# Reading a minibinder interface on Tctex-type 3

A tryptophan with two aspartates nearby marks one end of this site on dynein light chain Tctex-type 3 from Pongo abelii. The rest of the site spans β-strands, loops and a helix, which an 88-residue minibinder meets mainly with its own strands.

Target sequence: MEEYHRHCDEVGFNAEEAHNIVKECVDGVLGGEDYNHNNINQWTASIVEQSLTHLVKLGKAYKYIVTCAVVQKSAYGFHTASSCFWDTTSDGTCTVRWENRTMNCIVNVFAIAIVL

Starting binder: HSHLTSISVAGLDPPVSARPRLEREGDQVRLFLIIRAGNSVFEQEISSADIEELPALREAARQYHREMKKAGLRPEMSDGELERMLNQ

Co-folded model of the target and the binder:
Amino acid sequence: MEEYHRHCDEVGFNAEEAHNIVKECVDGVLGGEDYNHNNINQWTASIVEQSLTHLVKLGKAYKYIVTCAVVQKSAYGFHTASSCFWDTTSDGTCTVRWENRTMNCIVNVFAIAIVL
Amino acid sequence: HSHLTSISVAGLDPPVSARPRLEREGDQVRLFLIIRAGNSVFEQEISSADIEELPALREAARQYHREMKKAGLRPEMSDGELERMLNQ
Repeated sequence: MEEYHRHCDEVGFNAEEAHNIVKECVDGVLGGEDYNHNNINQWTASIVEQSLTHLVKLGKAYKYIVTCAVVQKSAYGFHTASSCFWDTTSDGTCTVRWENRTMNCIVNVFAIAIVL
Repeated sequence: HSHLTSISVAGLDPPVSARPRLEREGDQVRLFLIIRAGNSVFEQEISSADIEELPALREAARQYHREMKKAGLRPEMSDGELERMLNQ
């Protein structure tokens, strides 16, 4: 396992770093909560805004798009998919899945490289 | 009916456009989000469901359309075009 040893770490999109940032945001908003239909709009908005704020603070040359969905676990028959296609090597994505007993949360980050 | 979402976008350059796309594949329906920014295109499958859940996926597509407009993305479809696509 070589997760700690990288011989050339280019200045590019770091999906692991983004994942950890987003996970902490989701934990902060949803931690200790149970599904509540009246709060979902507030929660998803808070998660995307906090995630975006922290991603921008990394100071990397990316434009970010963040989407967040929360699904009640009793809503069987739905699946949150994580596959994504994109056609440039400088761009990147990160998908964060989070769950507790009553709900699933999925956050997608799309990172578009920009020239400064 | 609990597939809610929010979208946020950092900055205005490059401009970002987006649209949902529903596809039927046998007895499954798949919902995609198509995002275009500069020369980049992302095609993200968001969810899939049995065909009996088509009305729920149509509503999810409408929700993504509303959220992308709120976030300042350029919709690739008008409201009328979206409804025509959803009702085919």

Every structure and outcome here is computed, and none is measured. Each step edits the best design so far and is compared with it. Edited positions always belong to the binder, and target residues are labelled as such.

## The first strand and its surroundings

Step 1 is Ser6→Leu/Ile35→Val/Glu53→Trp. Ser6, in the first strand, hydrogen-bonds to target Thr44. Ile35, in the third, rests on target Ile65 and Phe110, and loop residue Glu53 grazes target Phe78. The set is predicted to be very harmful. No reliable pose emerges, so contacts cannot explain it, though leucine may crowd the target helix.

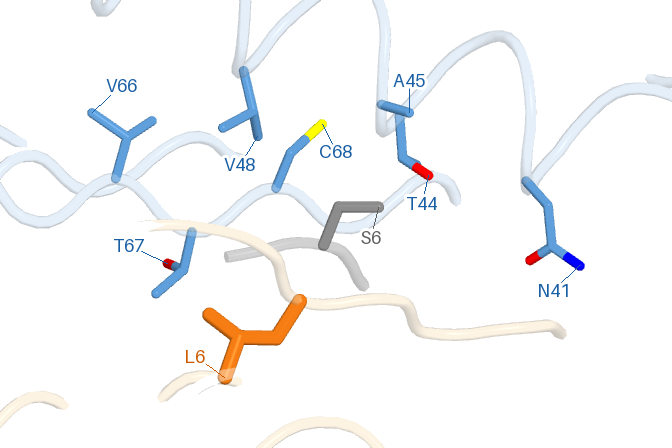
Ser6→Leu near target Thr44 and Val48, with the old side chain gray, the new one orange and target residues blue. In every panel, a dashed line is a polar contact in that particular model; some don't hold up in repeat predictions, and the text doesn't count them.

Step 2 tries Thr5→Ile/Val16→Ile/Ser40→Asn. Thr5 has no stable partner, second-strand Val16 touches target Ile65, and fourth-strand Ser40 hydrogen-bonds to target Asp91. The prediction is that this is probably harmful. Ile5 reaches target Ala69, Ile16 adds target Ile112, and Asn40 adds target Trp86 and the Asp87 backbone. The binder also moves, so the larger side chains may gain these contacts at a cost to overall fit.

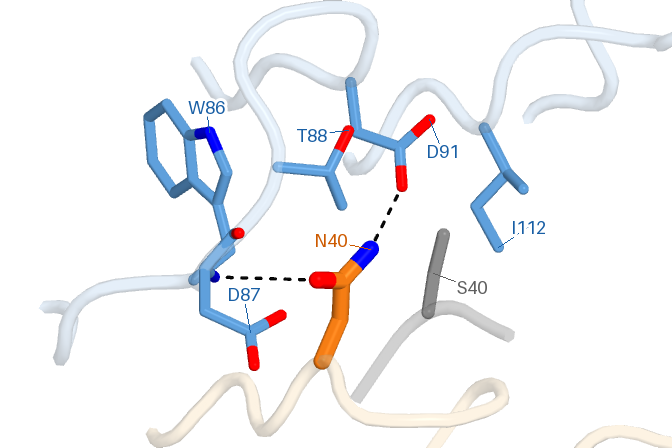
Ser40→Asn beside target Trp86, Asp87 and Asp91.

Step 3 makes Leu4→Gly/Ser8→Ala/Ser47→Ala. Leu4 brushes target Val70, Ser8 lies against target Val48, and Ser47 skims target Phe78, His79 and Ala81. The edits are predicted to be harmless but bring no gain, and are not kept. Gly4 and Ala8 form backbone hydrogen bonds with target Val70 and Val66 respectively, and Ala47 settles on target Phe78. Binder Phe42 loses target Thr93, which may offset the added strand pairing.

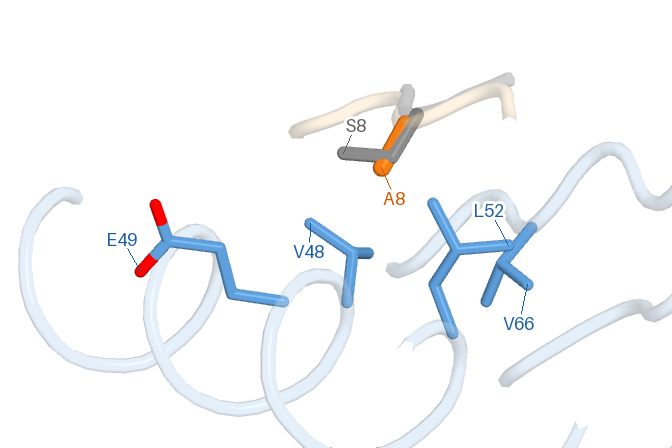
Ser8→Ala among target Val48, Leu52 and Val66.

In step 4, Leu4→Pro/Ser8→Ala/Pro14→Ser revisits those two first-strand positions and replaces a loop proline that hardly reaches target Lys63. The predicted effect is neutral, so the starting design stays. Pro4 makes backbone bonds with target Ala69 and Val70, Ala8 pairs with target Val66 and reaches Leu52, and Ser14 bonds through its backbone to target Lys63. Extra hydrogen bonds need not pay, perhaps because they replace bonds to water.

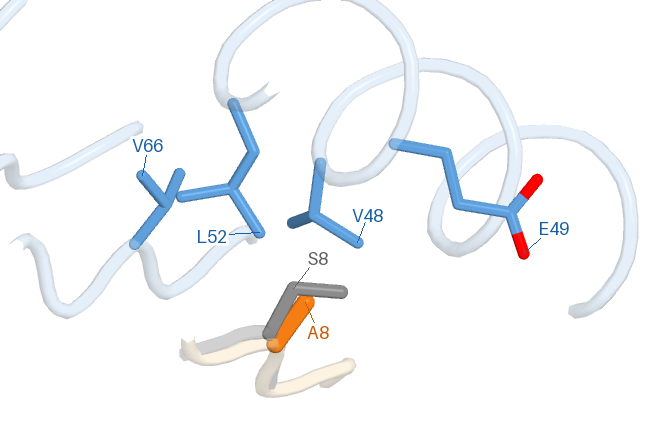
Ser8→Ala with target Val48, Glu49, Leu52 and Val66.

Step 5 is Ala49→Tyr alone, at a fourth-strand position just touching target Gly77. It is predicted to be harmless, with no advantage, and is set aside. The ring lies on target His79 and the binder repositions, bringing its His1 to target Gln72 and Phe78. These contacts do not explain the lack of gain.

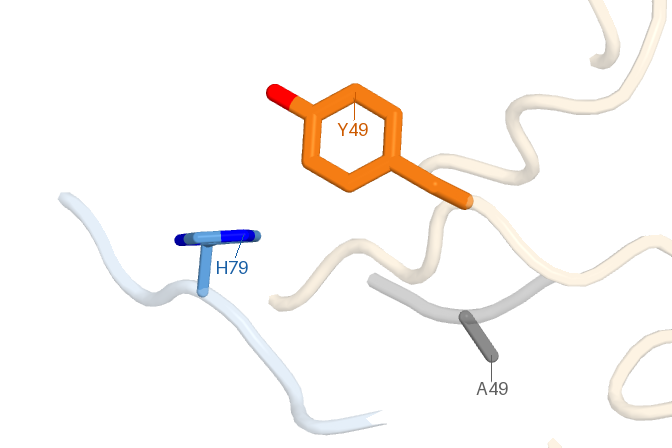
Ala49→Tyr beside target His79, with the old binder overlaid on the new pose.

Step 6 combines Leu4→Gly/Ile7→Val/Ser8→Ala. Ile7 has no lasting contact, while Leu4 and Ser8 sit by target Val70 and Val48. This is predicted to be helpful, and all three edits carry forward. The backbone bonds to target Val70 and Val66 appear again, and Val7 rests on target Thr67. Step 3 shared Gly4 and Ala8 without benefit, which points toward Val7, although that variant also changed position 47. Valine favors strands as isoleucine does, and its smaller size may let the paired strands seat more closely.

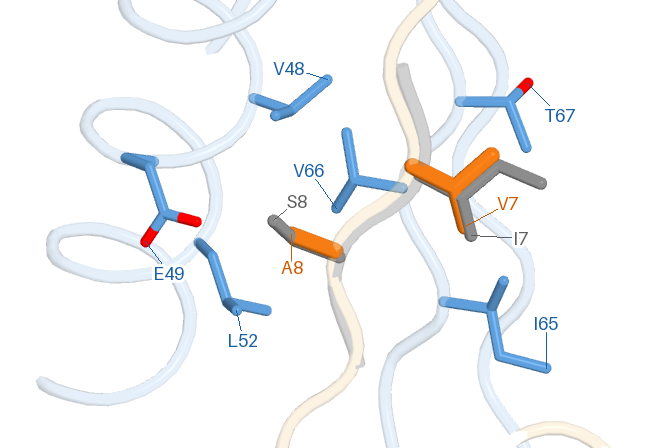
Ser8→Ala and Ile7→Val near target Val48, Val66 and Thr67.

## The Trp86 loop and the strand edge

Step 7 is Thr5→Arg/Val9→Ile/Phe42→Ser. Thr5 lightly touches target Asn41, Thr44, Cys68 and Ala69, Val9 meets target Ile65, and Phe42 nestles against target Phe85, Phe110 and Ile112. The combination is predicted to be strongly harmful. Arg5 lies on target Ala69 and Ile9 keeps its partner, but Ser42 touches only target Trp86. Taking an aromatic ring off a hydrophobic patch is a likely cause, though it is not tested separately.

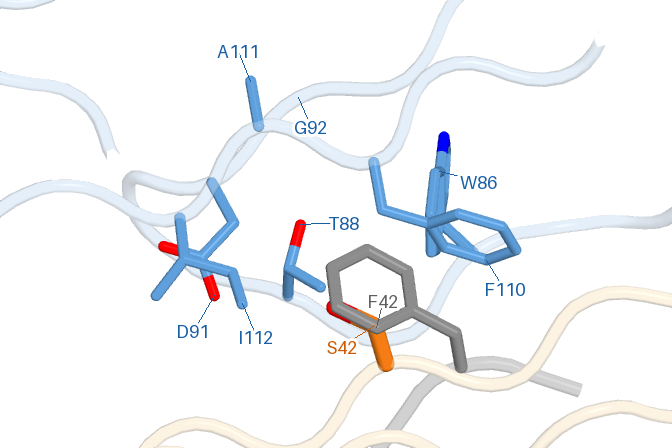
Phe42→Ser near target Trp86, Phe110 and Ile112.

Step 8 applies His3→Ala/Gly4→Ser/Val7→Ile, where the old residues meet target Val71, Val70 and Thr67 in turn. The result is predicted to be very harmful. Those contacts all survive, and Ser4 adds hydrogen bonds to target Asn41 and Thr44, so the local contacts offer no clear explanation. Elsewhere, binder Leu12 and Gln44 let go of target Lys63 and Asn108.

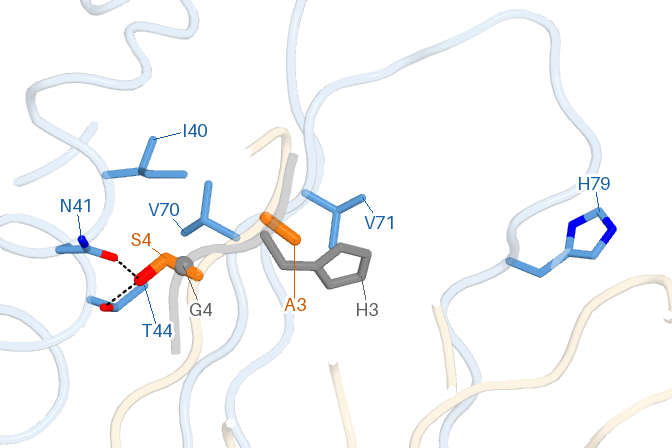
Gly4→Ser and His3→Ala with target Asn41, Thr44, Val70 and Val71.

Step 9 brings His3→Lys/Ser40→Asp/Leu73→Val. His3 leans on target Val71, Ser40 hydrogen-bonds to target Asp87 and Asp91, and loop residue Leu73 grazes target Ile65. Together they are predicted to be harmful. Lys3 keeps its partner, and Val73 has none. Asp40 gains hydrogen bonds to target Thr88 but puts a negative charge beside both target aspartates, and that repulsion plausibly outweighs the new bonds.

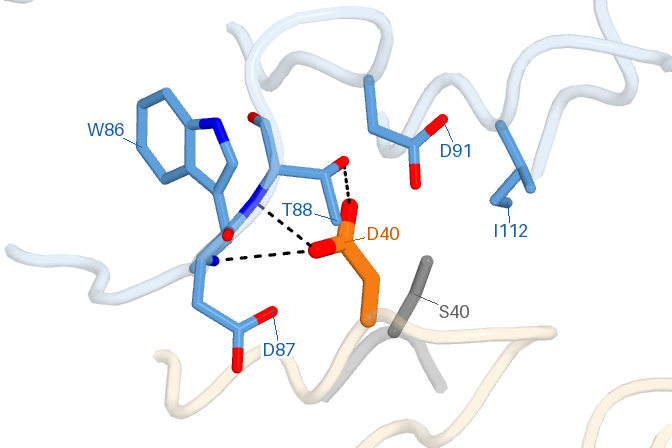
Ser40→Asp beside target Asp87, Thr88 and Asp91.

Step 10 is His3→Phe/Ser6→Gly/Glu53→Asp. His3 touches target Val71, Ser6 engages target Thr44, Ala45, Val48 and Cys68, and Glu53 bonds to target Ser74 while lying on Tyr76. The trio is predicted to be harmless, but no better, and is dropped. Gly6 retains only its backbone bond to target Cys68, and Asp53 only its contact with target Tyr76. Phe3 now also reaches that tyrosine, which may compensate.

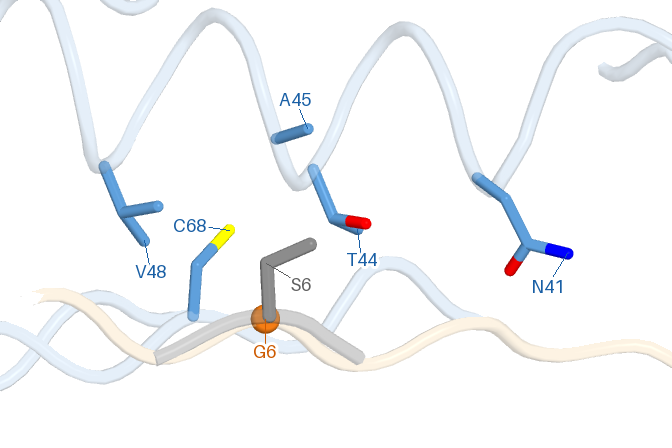
Ser6→Gly near target Thr44, Val48 and Cys68.

Step 11 tries Ser6→Ile/Ser40→Arg/Phe42→Trp, at the positions facing the target's helix, aspartate pair and Phe110 patch. This is predicted to be severely harmful. Arg40 forms a salt bridge with target Asp91, and Trp42 spreads from target Trp86 to Phe110. However, the binder shifts, Ile6 trades the helix and its backbone pairing for target Ala69, and binder Val7 and Ala8 leave target Thr67 and Val48. The added bulk probably unseats the first strand.

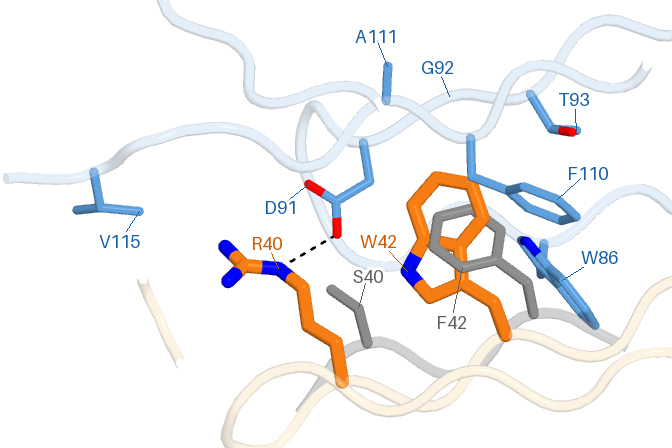
Phe42→Trp and Ser40→Arg with target Trp86, Asp91 and Phe110.

## From Gln72 to Lys63 on the target

Step 12 makes only Ser2→Asn, in the N-terminal loop whose backbone pairs with target Gln72. The edit is predicted to be harmful. Asn2 keeps that bond and adds packing there, while binder Gly11 and Val16 lose target Lys63 and binder Asp13 gains it. The contacts at the edit do not account for the decline.

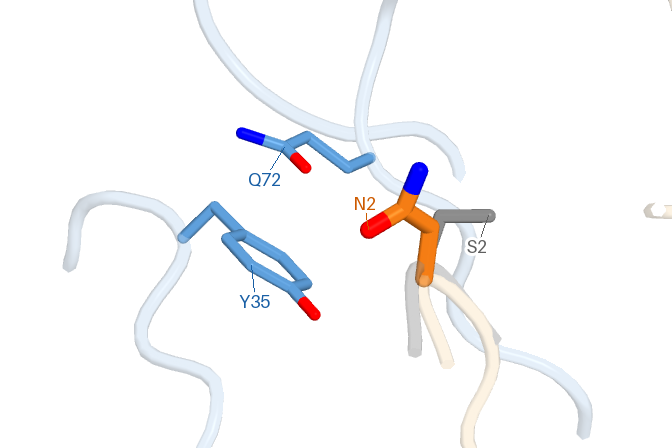
Ser2→Asn beside target Tyr35 and Gln72.

Step 13 is Val9→Met, replacing a first-strand residue that rests on target Ile65. It is predicted to be helpful and joins the best design so far. Met9 holds that contact and extends to target Lys63. Its long, flexible side chain probably covers both the isoleucine and the hydrocarbon stem of the lysine, a reach that Val9 and Ile9 do not show.

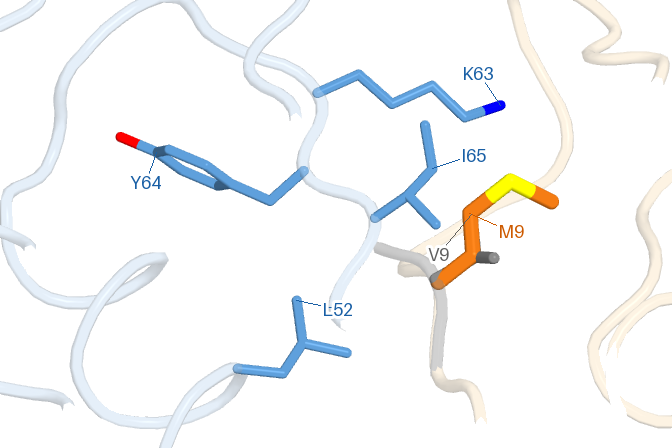
Val9→Met near target Lys63 and Ile65.

Step 14 introduces Thr5→Ala/Val41→Glu/Ser48→Glu. Thr5 has only glancing contacts, Val41 skims target Phe85, Trp86 and Asp87, and Ser48 pairs with the backbone of target His79. The prediction is that these are very harmful. The binder can no longer be placed with confidence, so repulsion between Glu41 and the target's acidic loop is only a guess.

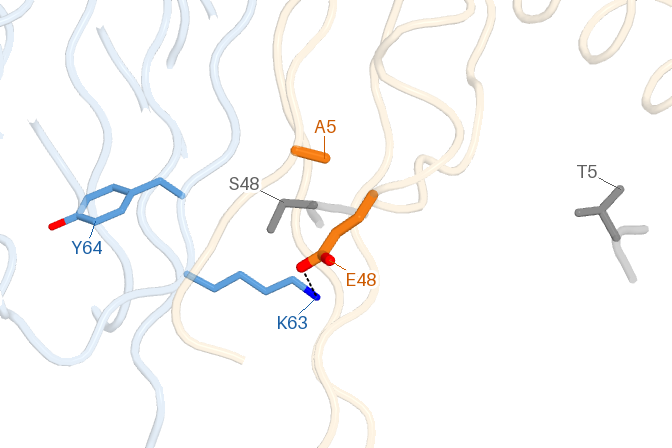
Thr5→Ala and Ser48→Glu with target Lys63 and Tyr64, the old binder overlaid on the new pose.

Step 15 is Gly4→Ser/Met9→Leu/Pro14→Asp. Gly4 pairs with target Val70, and both Met9 and Pro14 lie against target Lys63. The set is predicted to be harmful. Ser4 again bonds to the target helix, and Asp14 forms a salt bridge with the lysine, but Leu9 reaches only target Ile65. Binder Val16 also loses target Lys63 and Ile65. The charge pair may be a poor exchange for nonpolar packing.

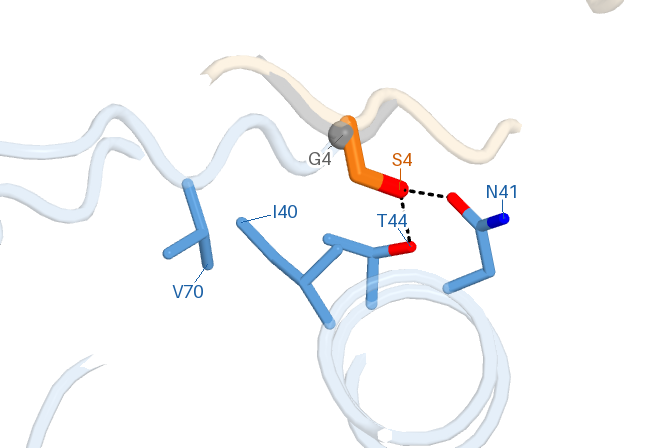
Gly4→Ser among target Ile40, Asn41, Thr44 and Val70.

Step 16 tests Pro14→Tyr, where proline holds target Lys63 through packing and a backbone bond. This edit is predicted to be harmful. Tyr14 keeps both and adds target Ile112 and Ile114, yet distant binder Ser48 loses its pairing with target His79. Making room for the large ring may disturb the fourth strand's fit.

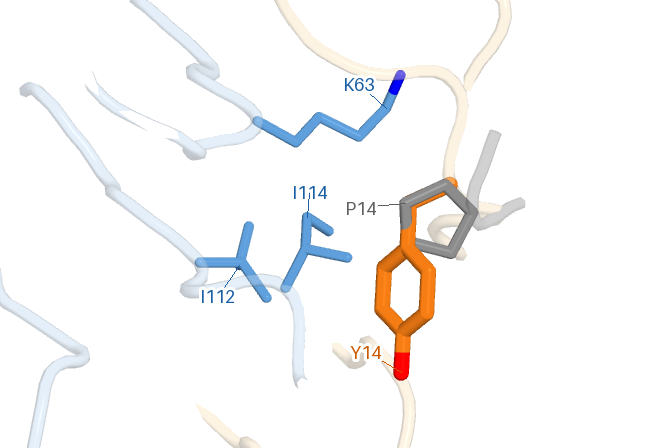
Pro14→Tyr with target Lys63, Ile112 and Ile114.

Step 17 combines Ser2→Asn/His3→Val/Gln28→Thr. Ser2 pairs with target Gln72, His3 touches target Val71, and third-strand Gln28 has no consistent target partner. The set is predicted to be slightly helpful and is kept. Asn2 packs against target Tyr35 and Gln72, with an added hydrogen bond to the latter. Val3 stays on target Val71, and Thr28 remains unengaged. Asn2 alone was unfavorable in step 12, so context seems to matter, perhaps because valine and threonine both stabilize strands.

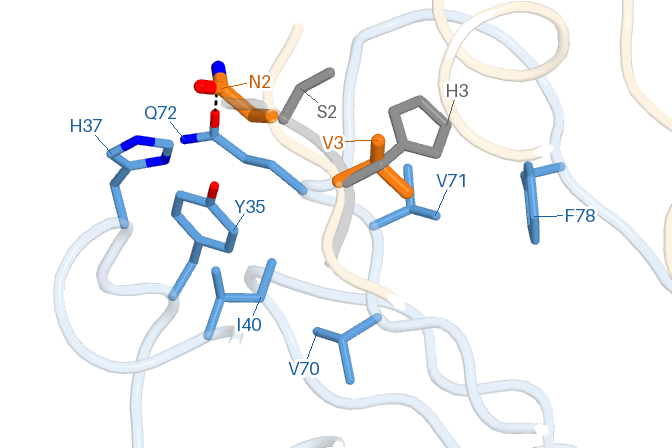
Ser2→Asn and His3→Val near target Tyr35, Val71 and Gln72.

Step 18 is Ala10→Ser, where the first-strand methyl group meets target Leu52. It is predicted to be harmful. Ser10 keeps that contact and bonds to the backbone of target Tyr64, but the binder moves and its Asn2, Thr5 and Val16 each lose an interaction. Satisfying the hydroxyl may pull the strand out of position.

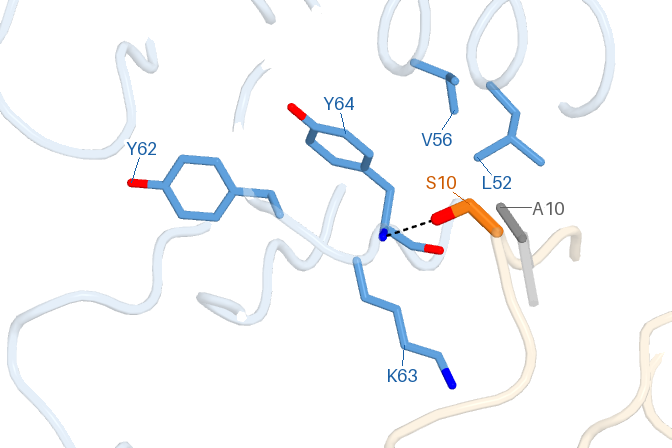
Ala10→Ser beside target Leu52 and Tyr64.

## The whole interface

The best design overall comes from step 17 and carries Ser2→Asn/His3→Val/Leu4→Gly/Ile7→Val/Ser8→Ala/Val9→Met/Gln28→Thr. It is predicted to be far better than the start, with a confidently modelled interface.

Final binder: HNVGTSVAMAGLDPPVSARPRLEREGDTVRLFLIIRAGNSVFEQEISSADIEELPALREAARQYHREMKKAGLRPEMSDGELERMLNQ

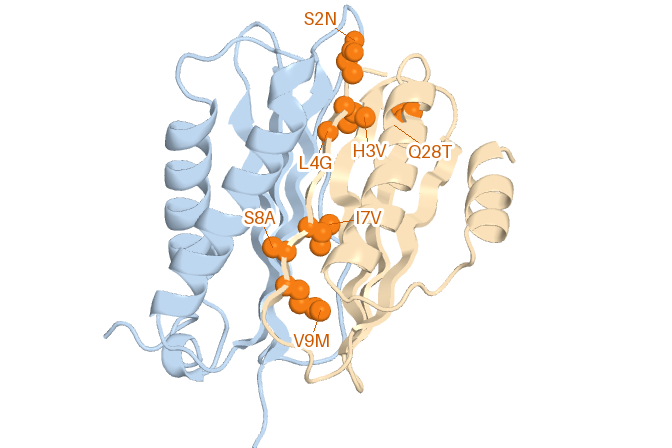
The final complex, with the target pale blue, the binder pale orange and side chains that differ from the start as orange spheres.

The predictions favor a first strand paired with the backbone of target Val66, Cys68 and Val70. Small residues suit its helix-facing side: binder Gly4, Ser6, Ala8 and Ala10. The alternate side favors nonpolar groups, with Val3 on target Val71, Val7 on target Thr67, and Met9 across target Lys63 and Ile65. Only methionine's benefit is shown by a single edit.

In the fourth strand, the favored design keeps a small, neutral Ser40 by the target's aspartates, Phe42 on target Trp86, Phe110 and Ile112, and Ser48 paired with target His79.

The predictions argue directly against binder Ser10 and Tyr14. Less certainly, because the edits came in groups, they disfavor serine at binder position 4, bulk at 6, acids at 40 or 41, and replacing Phe42. They favor side chains that preserve the strands' fit over those that merely add contacts.